Client: Which surface of the target, 30S ribosomal protein S16 from Fokinia, does this antibody Fv cover?

Target sequence: MSLKIRLARTRGKPFRIVAADVRAPRDGKFKYNLGYYNPVLNCEPSDKFKIDLEKAEFLISQGAQVSKRVAKLMSLCTEKNIIKR

Starting design: VH: DVQLQESGPSLVKPSQTLSLTCSVTGDSRRIYFWSWIRKFPGNRLEYMGYVFLNGNTDYNPSLKSRISITRDTSKNQYYLDLNSVTTEDTATYYCANTLRGYWGQGTLVTVSA VL: DIVLTQSPATLSVTPGNSVSLSCRASQSIEEFFHWYQQKSHESPRLLIKAASTLMSGIPSRFSGSGSGTDFTLSINSVETEDFGMYFCQQLDSDHETFGGGTKLEIK

Structure prediction before any mutation:
């Protein structure tokens, strides 16, 4: 099963950052919820998203694809953006 | 901290290929793409392109037929090739991650007969 | 491509006075807008990310504001080390673009 880390739309609220089968619809089922991203918040960019960065990096090391938007968010991570386990 | 170092020739003849290397050292574990930017005489900056760690690239449309950006992740090195250069390609070339504000020192490349 | 238009091209100021530099975008920018400083013979230095977030180590006399298409860099009480070039940059689109720059010089 090939996974892709991407944004998933939710009804009227922030995107989820998910890992899902590459063949799954954008609003379909996913295997992991890695965090959230809300592009419409009027706040510091560091407060617009949270991501489980260690899990995301692990999945990429196992062959998961990553969308361009999520890759840019990962590149912006500071400690404030990282979900701690 | 992350350190970026450009290397390559300082003089290239017209019609040849300009080839530069960006060597990345330090803690780059959370840096997922690298860009090439150039500064022309007169202080104009131009984005050239970037490469993601997964190999995907994005190129400035004005350069798309002449540019190639590649990587060797085992060496943590990133390469710029610009084909068919002219004197208008004379510039200072930087490798960078502009989202994080990381830049190399820049290398001046002069294209002259 | 998103075109960034900086004004003025040159701004002459006496140290101690305050200034504002303008950057206007041809399309709305949501989150990836940056301000850079570049002095002679130096690499660009990131001052402000995401329009208003001051980078660590940058003096508090620098501030950024604006959203959408209209962005401002303000320098309160300009110091002699502040003279140089200032660039705005956007990364909202796949094709990063820079403004043409504002030269800040001593009056």
């Amino acid at each position: 099963m090939s996974l892709k880390i991407r944004l998933a739309r939710t009804r009227g609220k922030p995107f989820r950052i998910v890992a899902a089968d590459v063949r799954a619809p954008r609003d379909g089922k996913f295997k992991y919820n890695l965090g959230y991203y809300n592009p419409v918040l009027n706040c510091e960019p560091s407060d617009k998203f949270k991501i489980d960065l260690e899990k995301a990096e692990f999945l990429i090391s196992q062959g998961a694809q990553v969308s361009k938007r999520v890759a840019k968010l990962m590149s912006l991570c500071t400690e404030k953006n990282i979900i701690k386990r | 901290d992350v350190q970026l170092q450009e290397s390559g020739p300082s003089l290239v003849k017209p019609s040849q290929t300009l080839s530069l290397t960006c060597s990345v050292t330090g803690d780059s574990r959370r840096i997922y793409f690298w860009s090439w930017i150039r500064k022309f005489p007169g202080n104009r900056l131009e984005y050239m392109g970037y490469v993601f760690l997964n190999g995907n690239t994005d190129y400035n449309p004005s350069l798309k037929s002449r540019i190639s950006i590649t990587r060797d992740t085992s060496k943590n090195q990133y390469y710029l090739d610009l084909n068919s250069v002219t004197t208008e390609d004379t510039a200072t070339y930087y490798c960078a991650n502009t989202l994080r504000g990381y830049w190399g020192q820049g290398t001046l490349v002069t294209v002259s007969a | 491509d998103i075109v960034l238009t900086q004004s003025p091209a040159t701004l002459s100021v006496t140290p101690g006075n305050s200034v504002s530099l303008s950057c206007r975008a041809s399309q709305s920018i949501e989150e990836f807008f940056h301000w850079y400083q570049q002095k002679s013979h130096e690499s660009p230095r990131l001052l402000i990310k995401a329009a208003s977030t001051l980078m660590s180590g940058i003096p508090s006399r620098f501030s950024g504001s604006g959203s959408g298409t209209d962005f401002t860099l303000s320098i309160n009480s300009v110091e002699t080390e502040d003279f140089g070039m200032y660039f705005c940059q956007q990364l909202d689109s796949d094709h990063e673009t820079f403004g043409g720059g504002t030269k800040l010089e001593i009056k």

Consultant: Mainly the helical stretch from K68 to L76, flanked by E57 on the heavy side and Y37 and P45 on the light side. Numbering is sequential along each chain, and residues not marked heavy or light are the target's. Every structure and outcome here is a model's prediction, not a measurement.

Client: Heavy Y32 touches E57, M74 and S75, and heavy F52 touches K68 and A71. Does heavy Y32->L + heavy F52->N compromise binding?

Consultant: Yes, severely, by prediction. No reliable pose emerges, so the new contacts are unknown. Losing two rings together probably removes too much packing. The starting design remains the parent.

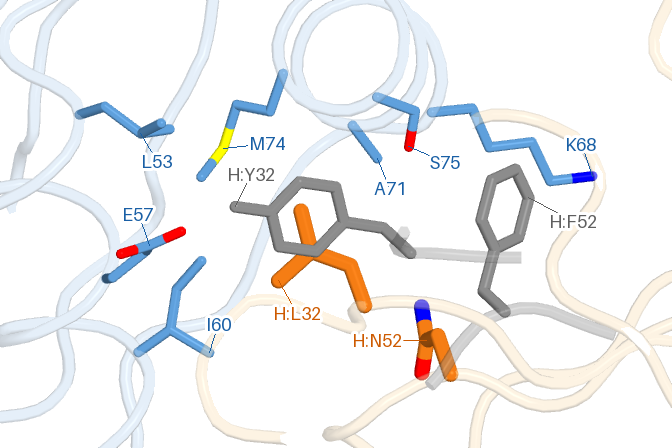
Heavy Y32->L + heavy F52->N near E57, A71 and M74, with old side chains gray, new ones orange and target residues blue. In every panel, a dashed line is a polar contact in that particular model; only those that persist from model to model count as bonds in the text.

Client: Heavy F33 only grazes S75. How would heavy F33->L change engagement?

Consultant: It strengthens predicted engagement and becomes the parent. Leucine rests against S75, and heavy F52 trades K68 for I60 and V66. The smaller side chain may let its neighbours settle differently.

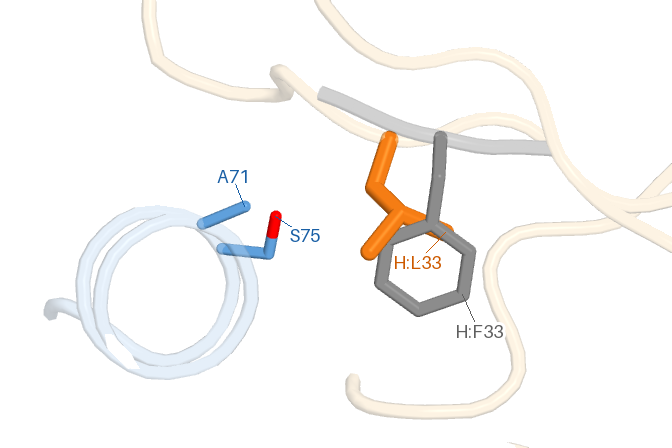
Heavy F33->L beside A71 and S75.

Client: Heavy R30 touches target L53 and pairs with E79; light L91 brushes K72. True or false: heavy R30->I + light L91->F changes binding very little.

Consultant: False; modelled binding deteriorates, so the parent stays. The phenylalanine reaches L76 and its backbone bonds to K72, but isoleucine finds no lasting partner and light E31 leaves Y37. The lost salt bridge may contribute.

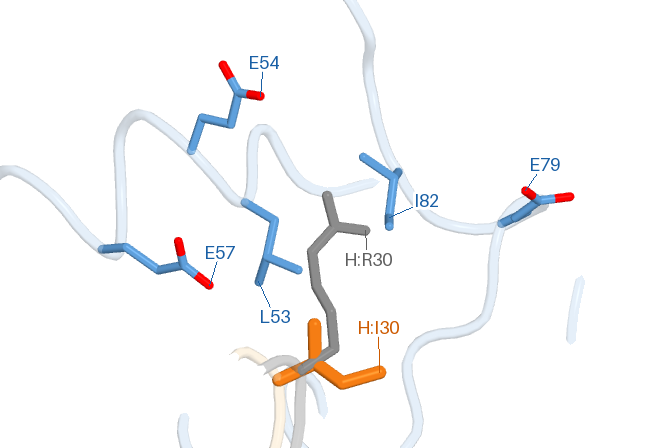
Heavy R30->I near target L53, E57 and E79.

Client: Heavy Y32 lies against target L53, E57 and M74, and the light S93 backbone bonds to K72. Does heavy Y32->R + light S93->T leave binding intact?

Consultant: No, it impairs predicted binding and is dropped. Arginine forms a salt bridge with E57 and threonine keeps the backbone bond, while heavy R30 leaves target L53. These contacts offer no clear explanation.

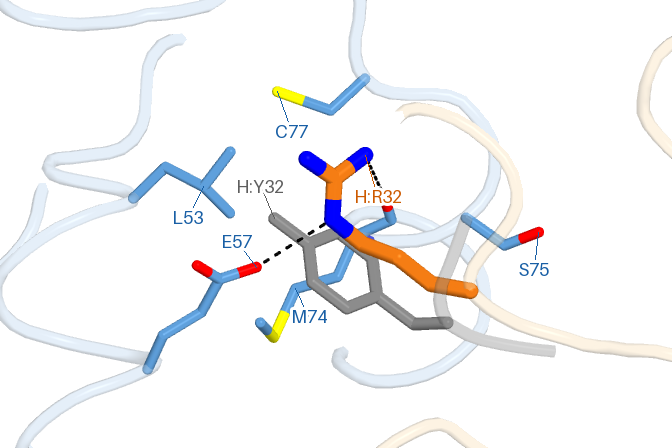
Heavy Y32->R among target L53, E57 and M74.

Client: Heavy F52 covers I60, V66, A71 and M74; light E30 skims P39 and K48. Is heavy F52->W + light E30->D an affinity gain?

Consultant: No, expected affinity falls, and the parent stands. Aspartate pairs with R69, but tryptophan keeps only V66 and A71. The larger ring may fit this hydrophobic patch poorly, though either mutation could be responsible.

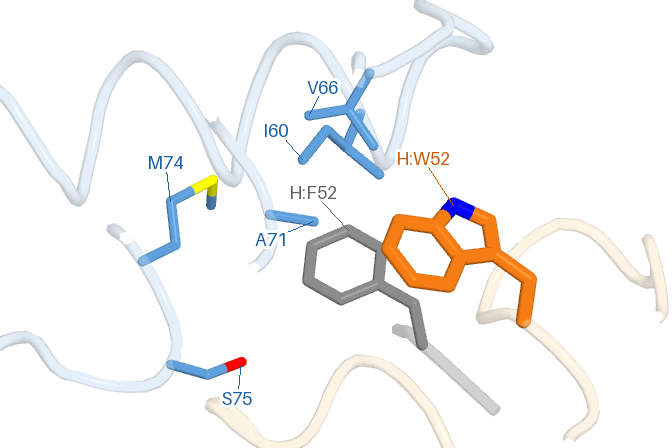
Heavy F52->W by I60, V66, A71 and M74.

Client: Light D92 hydrogen-bonds to R69 through its backbone. Does light D92->F compromise binding?

Consultant: Yes, in the model, so it is set aside. The ring hardly reaches R69 or K72, the backbone bond goes, and light E31 loses Y37. In this parent, the loop seems unable to seat it.

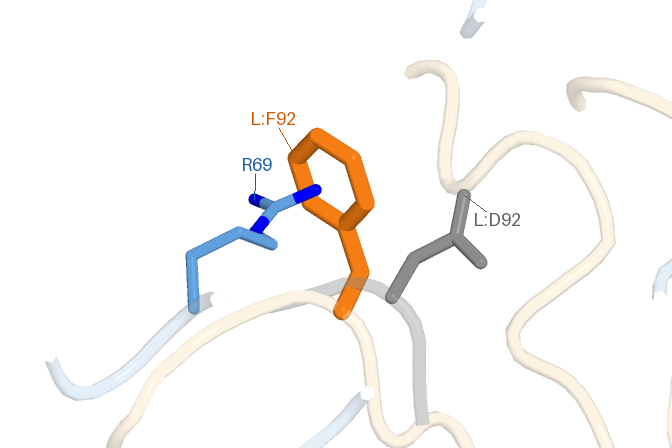
Light D92->F beside R69.

Client: Heavy L53 touches I60, while light E31 bonds to Y37 and touches K48. How would heavy L53->Y + light E31->F change engagement?

Consultant: Predicted engagement strengthens, and both mutations enter the parent. Tyrosine keeps I60, and phenylalanine lies against Y37 and R69. An aromatic face plausibly suits their flat side chains, but this round cannot divide the credit.

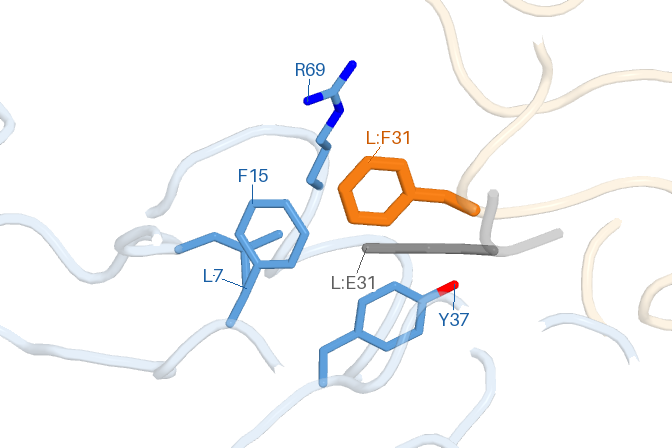
Light E31->F near Y37 and R69, with the old binder laid onto the new pose.

Client: Heavy N54 touches I60, and light D92 has its backbone bond to R69. True or false: heavy N54->Q + light D92->G changes binding very little.

Consultant: True, as predicted; the parent is unchanged. Glutamine keeps I60, glycine has no stable contact, and light S93 loses its bond to K72. Those backbone bonds appear dispensable here.

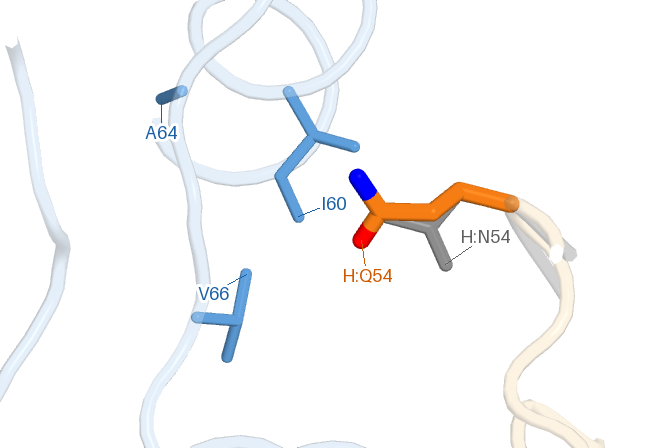
Heavy N54->Q near I60, A64 and V66.

Client: Heavy Y32 now touches target L53, E57, M74 and S75; light S93 bonds to K72. Does heavy Y32->K + light S93->Q leave binding intact?

Consultant: Yes, modelled binding is essentially untouched, and the parent stays. Lysine retains most of the packing and pairs with E57, while glutamine merely brushes R69. Gains and losses may cancel.

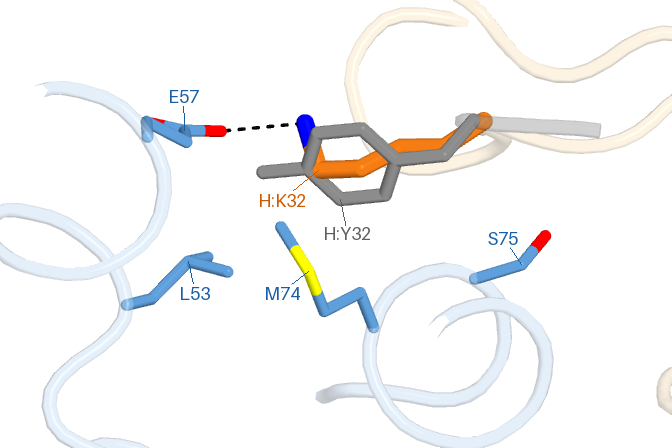
Heavy Y32->K among target L53, E57, M74 and S75.

Client: Heavy Y32 also hydrogen-bonds to E57. Is heavy Y32->F an affinity gain?

Consultant: No, computed affinity is about the same, so tyrosine remains. Phenylalanine touches the same residues without that bond, suggesting the hydroxyl adds little.

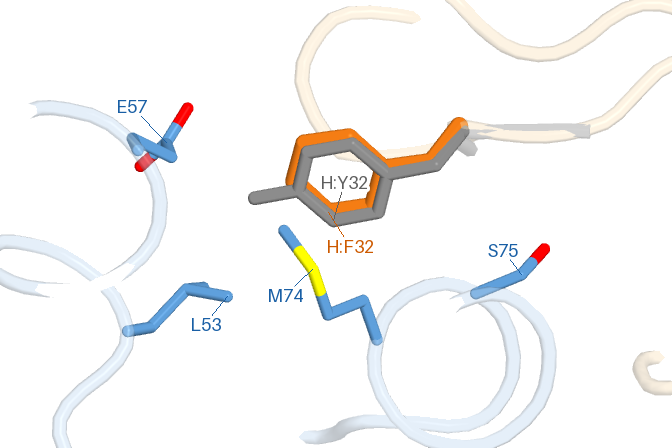
Heavy Y32->F among target L53, E57, M74 and S75.

Client: Light F31 rests on Y37 and R69. Does the reversion light F31->E compromise binding?

Consultant: Yes, predicted binding weakens, so phenylalanine stays. Glutamate regains the hydrogen bond to Y37 but loses R69. This isolates light position 31, where ring packing apparently outweighs the polar bond.

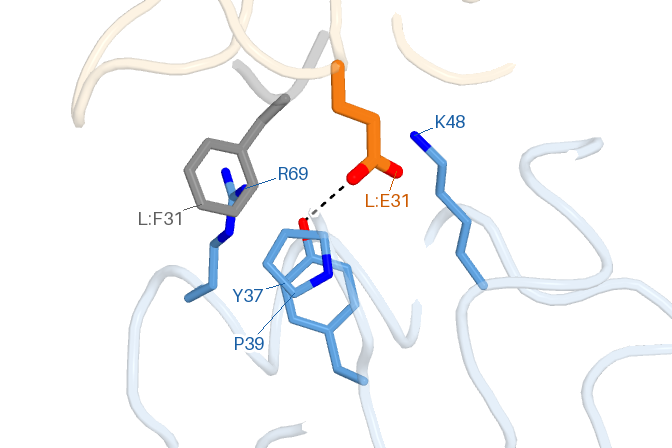
Light F31->E near Y37, K48 and R69, with the old binder laid onto the new pose.

Client: The light L91 backbone bonds to K72. How would light L91->I change engagement?

Consultant: It leaves modelled engagement about the same and is not adopted. Isoleucine packs against K72 in place of the bond, seemingly an even trade.

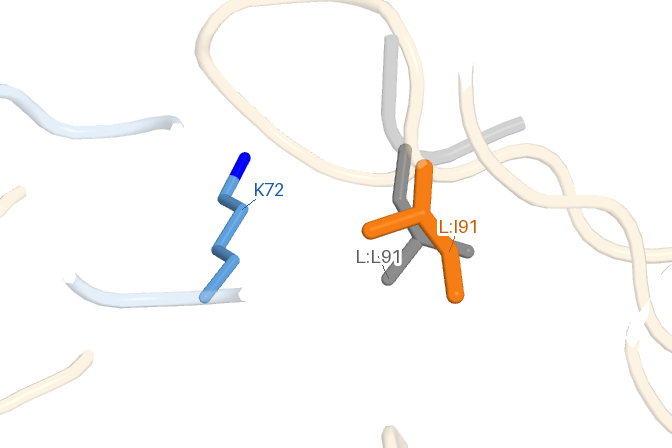
Light L91->I beside K72.

Client: Heavy L33 touches A71, K72 and S75; light F31 touches Y37 and R69. True or false: heavy L33->F + light F31->E changes binding very little.

Consultant: False; predicted binding deteriorates, and the parent holds. Heavy F33 lacks the A71 contact, and glutamate loses R69 while pairing with K48. The light mutation already hurts alone, so the heavy one need not be at fault.

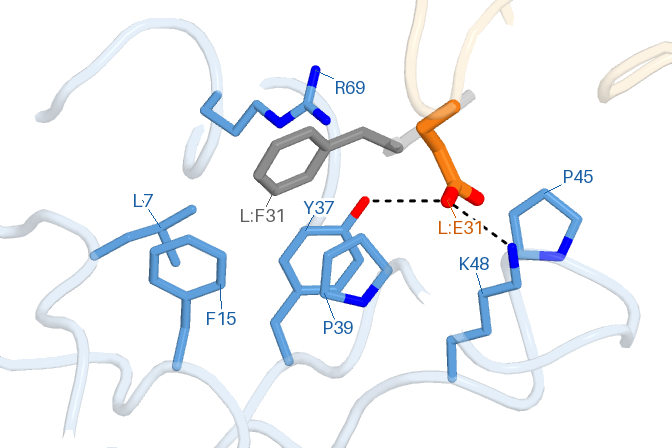
Light F31->E near Y37, K48 and R69.

Client: Heavy F52 covers I60, V66, A71 and M74, and heavy Y53 touches I60. Does heavy F52->L + heavy Y53->S leave binding intact?

Consultant: No, it greatly impairs expected binding and is discarded. Leucine touches only K68 and A71, serine makes no lasting contact, and heavy Y32 loses target L53 and E57. The smaller side chains probably leave the hydrophobic patch underfilled.

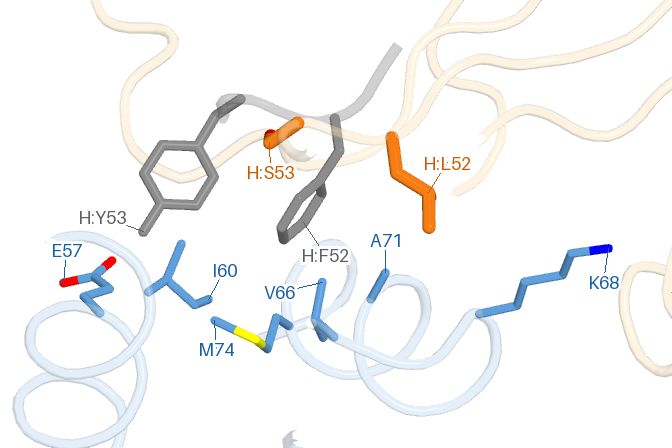
Heavy F52->L + heavy Y53->S near I60, V66, K68 and A71.

Client: Light E96 scarcely reaches K72. Is light E96->Y an affinity gain?

Consultant: No, predicted affinity is roughly unchanged, as is the parent. Tyrosine packs against K72, but heavy N54 loses I60, perhaps offsetting the gain.

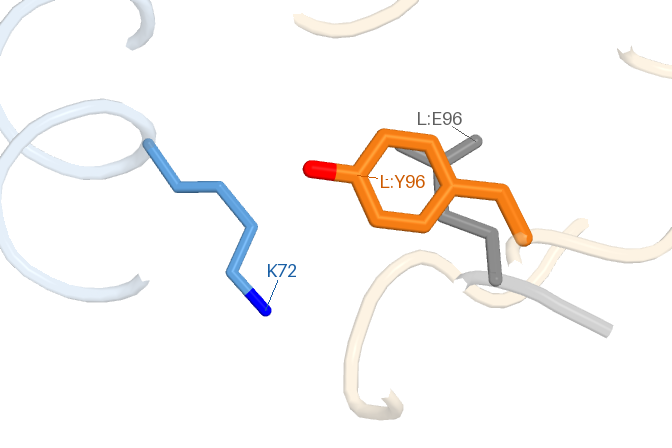
Light E96->Y beside K72.

Client: Heavy F52 sits on that patch of I60, V66, A71 and M74. Does heavy F52->L alone compromise binding?

Consultant: Yes, sharply in the model, so phenylalanine stays. Leucine only grazes A71, and heavy Y32 loses target L53 and S75. Hydrophobicity alone seems insufficient; the ring's shape probably anchors this side.

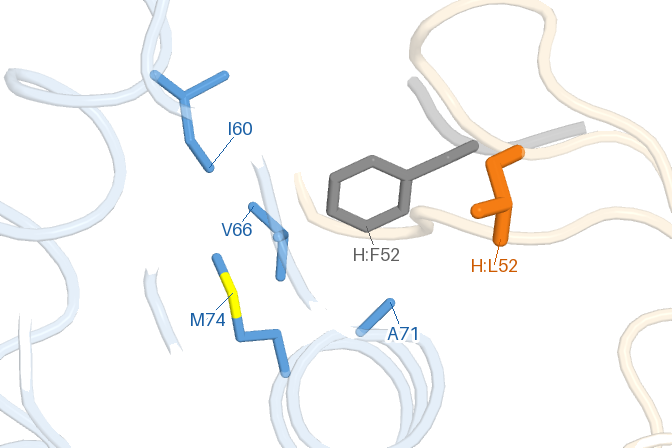
Heavy F52->L by I60, V66, A71 and M74.

Client: Heavy L33 touches A71, K72 and S75, and the light D92 backbone bonds to R69. How would heavy L33->F + light D92->F change engagement?

Consultant: It strengthens predicted engagement and becomes the parent. The pose shifts: heavy F33 meets K68, A71 and K72, while light F92 packs against R69 and its backbone bonds to R69 and K72. Heavy R30 switches from E79 to E57. Each phenylalanine was disfavored in an earlier background, so their value probably depends on the neighbouring residues and the new pose.

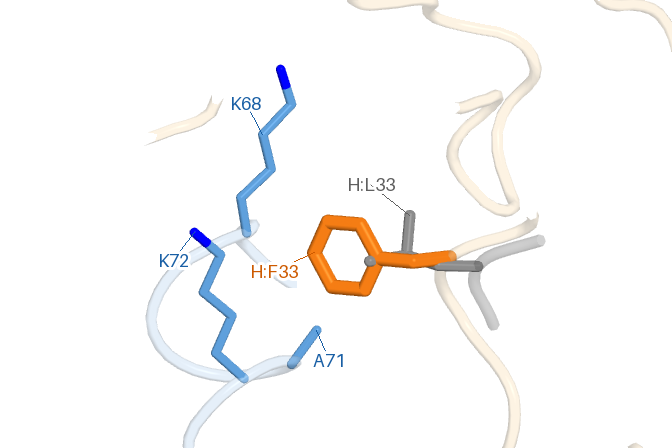
Heavy L33->F by K68, A71 and K72, with the old binder laid onto the new pose.

Client: Light T53 brushes T78, and the light L91 backbone bonds to K72. True or false: light T53->D + light L91->K changes binding very little.

Consultant: False; computed binding deteriorates greatly, and the parent stays. Aspartate touches P45 and pairs with K48, and lysine keeps the backbone bond, but heavy Y50 loses K68 and light K49 loses C77. A positive charge near K72 may be unfavorable, though neither mutation is isolated.

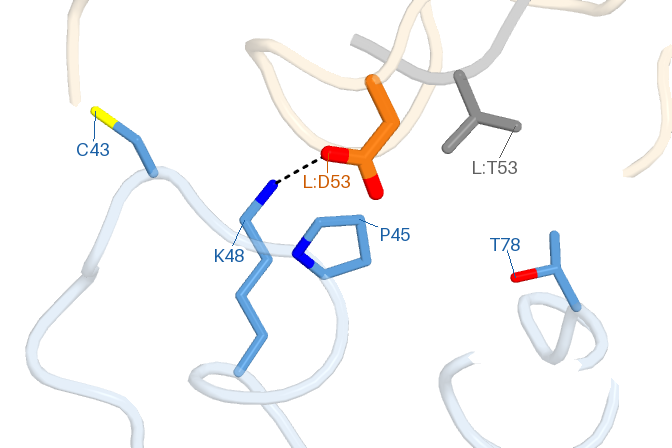
Light T53->D near P45, K48 and T78.

Client: Which design is best overall?

Consultant: The one carrying heavy L53->Y + light E31->F + light D92->F, with heavy position 33 back at phenylalanine. Its predicted binding is far better than the start's, and its modelled interface is confident.

Final design: VH: DVQLQESGPSLVKPSQTLSLTCSVTGDSRRIYFWSWIRKFPGNRLEYMGYVFYNGNTDYNPSLKSRISITRDTSKNQYYLDLNSVTTEDTATYYCANTLRGYWGQGTLVTVSA VL: DIVLTQSPATLSVTPGNSVSLSCRASQSIEFFFHWYQQKSHESPRLLIKAASTLMSGIPSRFSGSGSGTDFTLSINSVETEDFGMYFCQQLFSDHETFGGGTKLEIK

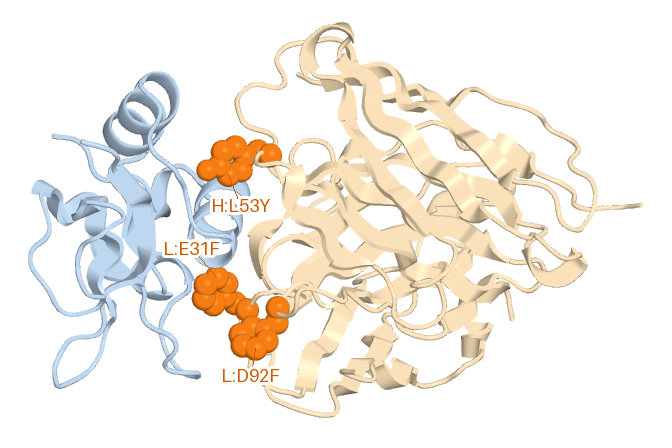
The whole final complex, with the target pale blue, the binder pale orange and side chains differing from the start as orange spheres.

Client: What does this target want from a binder?

Consultant: The predictions favor aromatic packing around the K68 to L76 stretch. The clearest preferences are phenylalanine at heavy 52, finally against K68 and A71, and at light 31, against Y37, K48, F49, L73 and L76. Heavy Y32 and heavy Y53 cover the V66 side, while light F32 and heavy L99 meet L76. Heavy F33 and light F92 are favored together in the shifted pose. Salt bridges from heavy R30 to E57 and light D94 to K68 accompany this packing.

Avoid leucine at heavy 52 and glutamate at light 31, and be wary of tryptophan at heavy 52 or lysine at light 91, although both appear only in pairs. A new salt bridge does not reliably improve predicted binding here, and a mutation's effect can depend on the parent that carries it.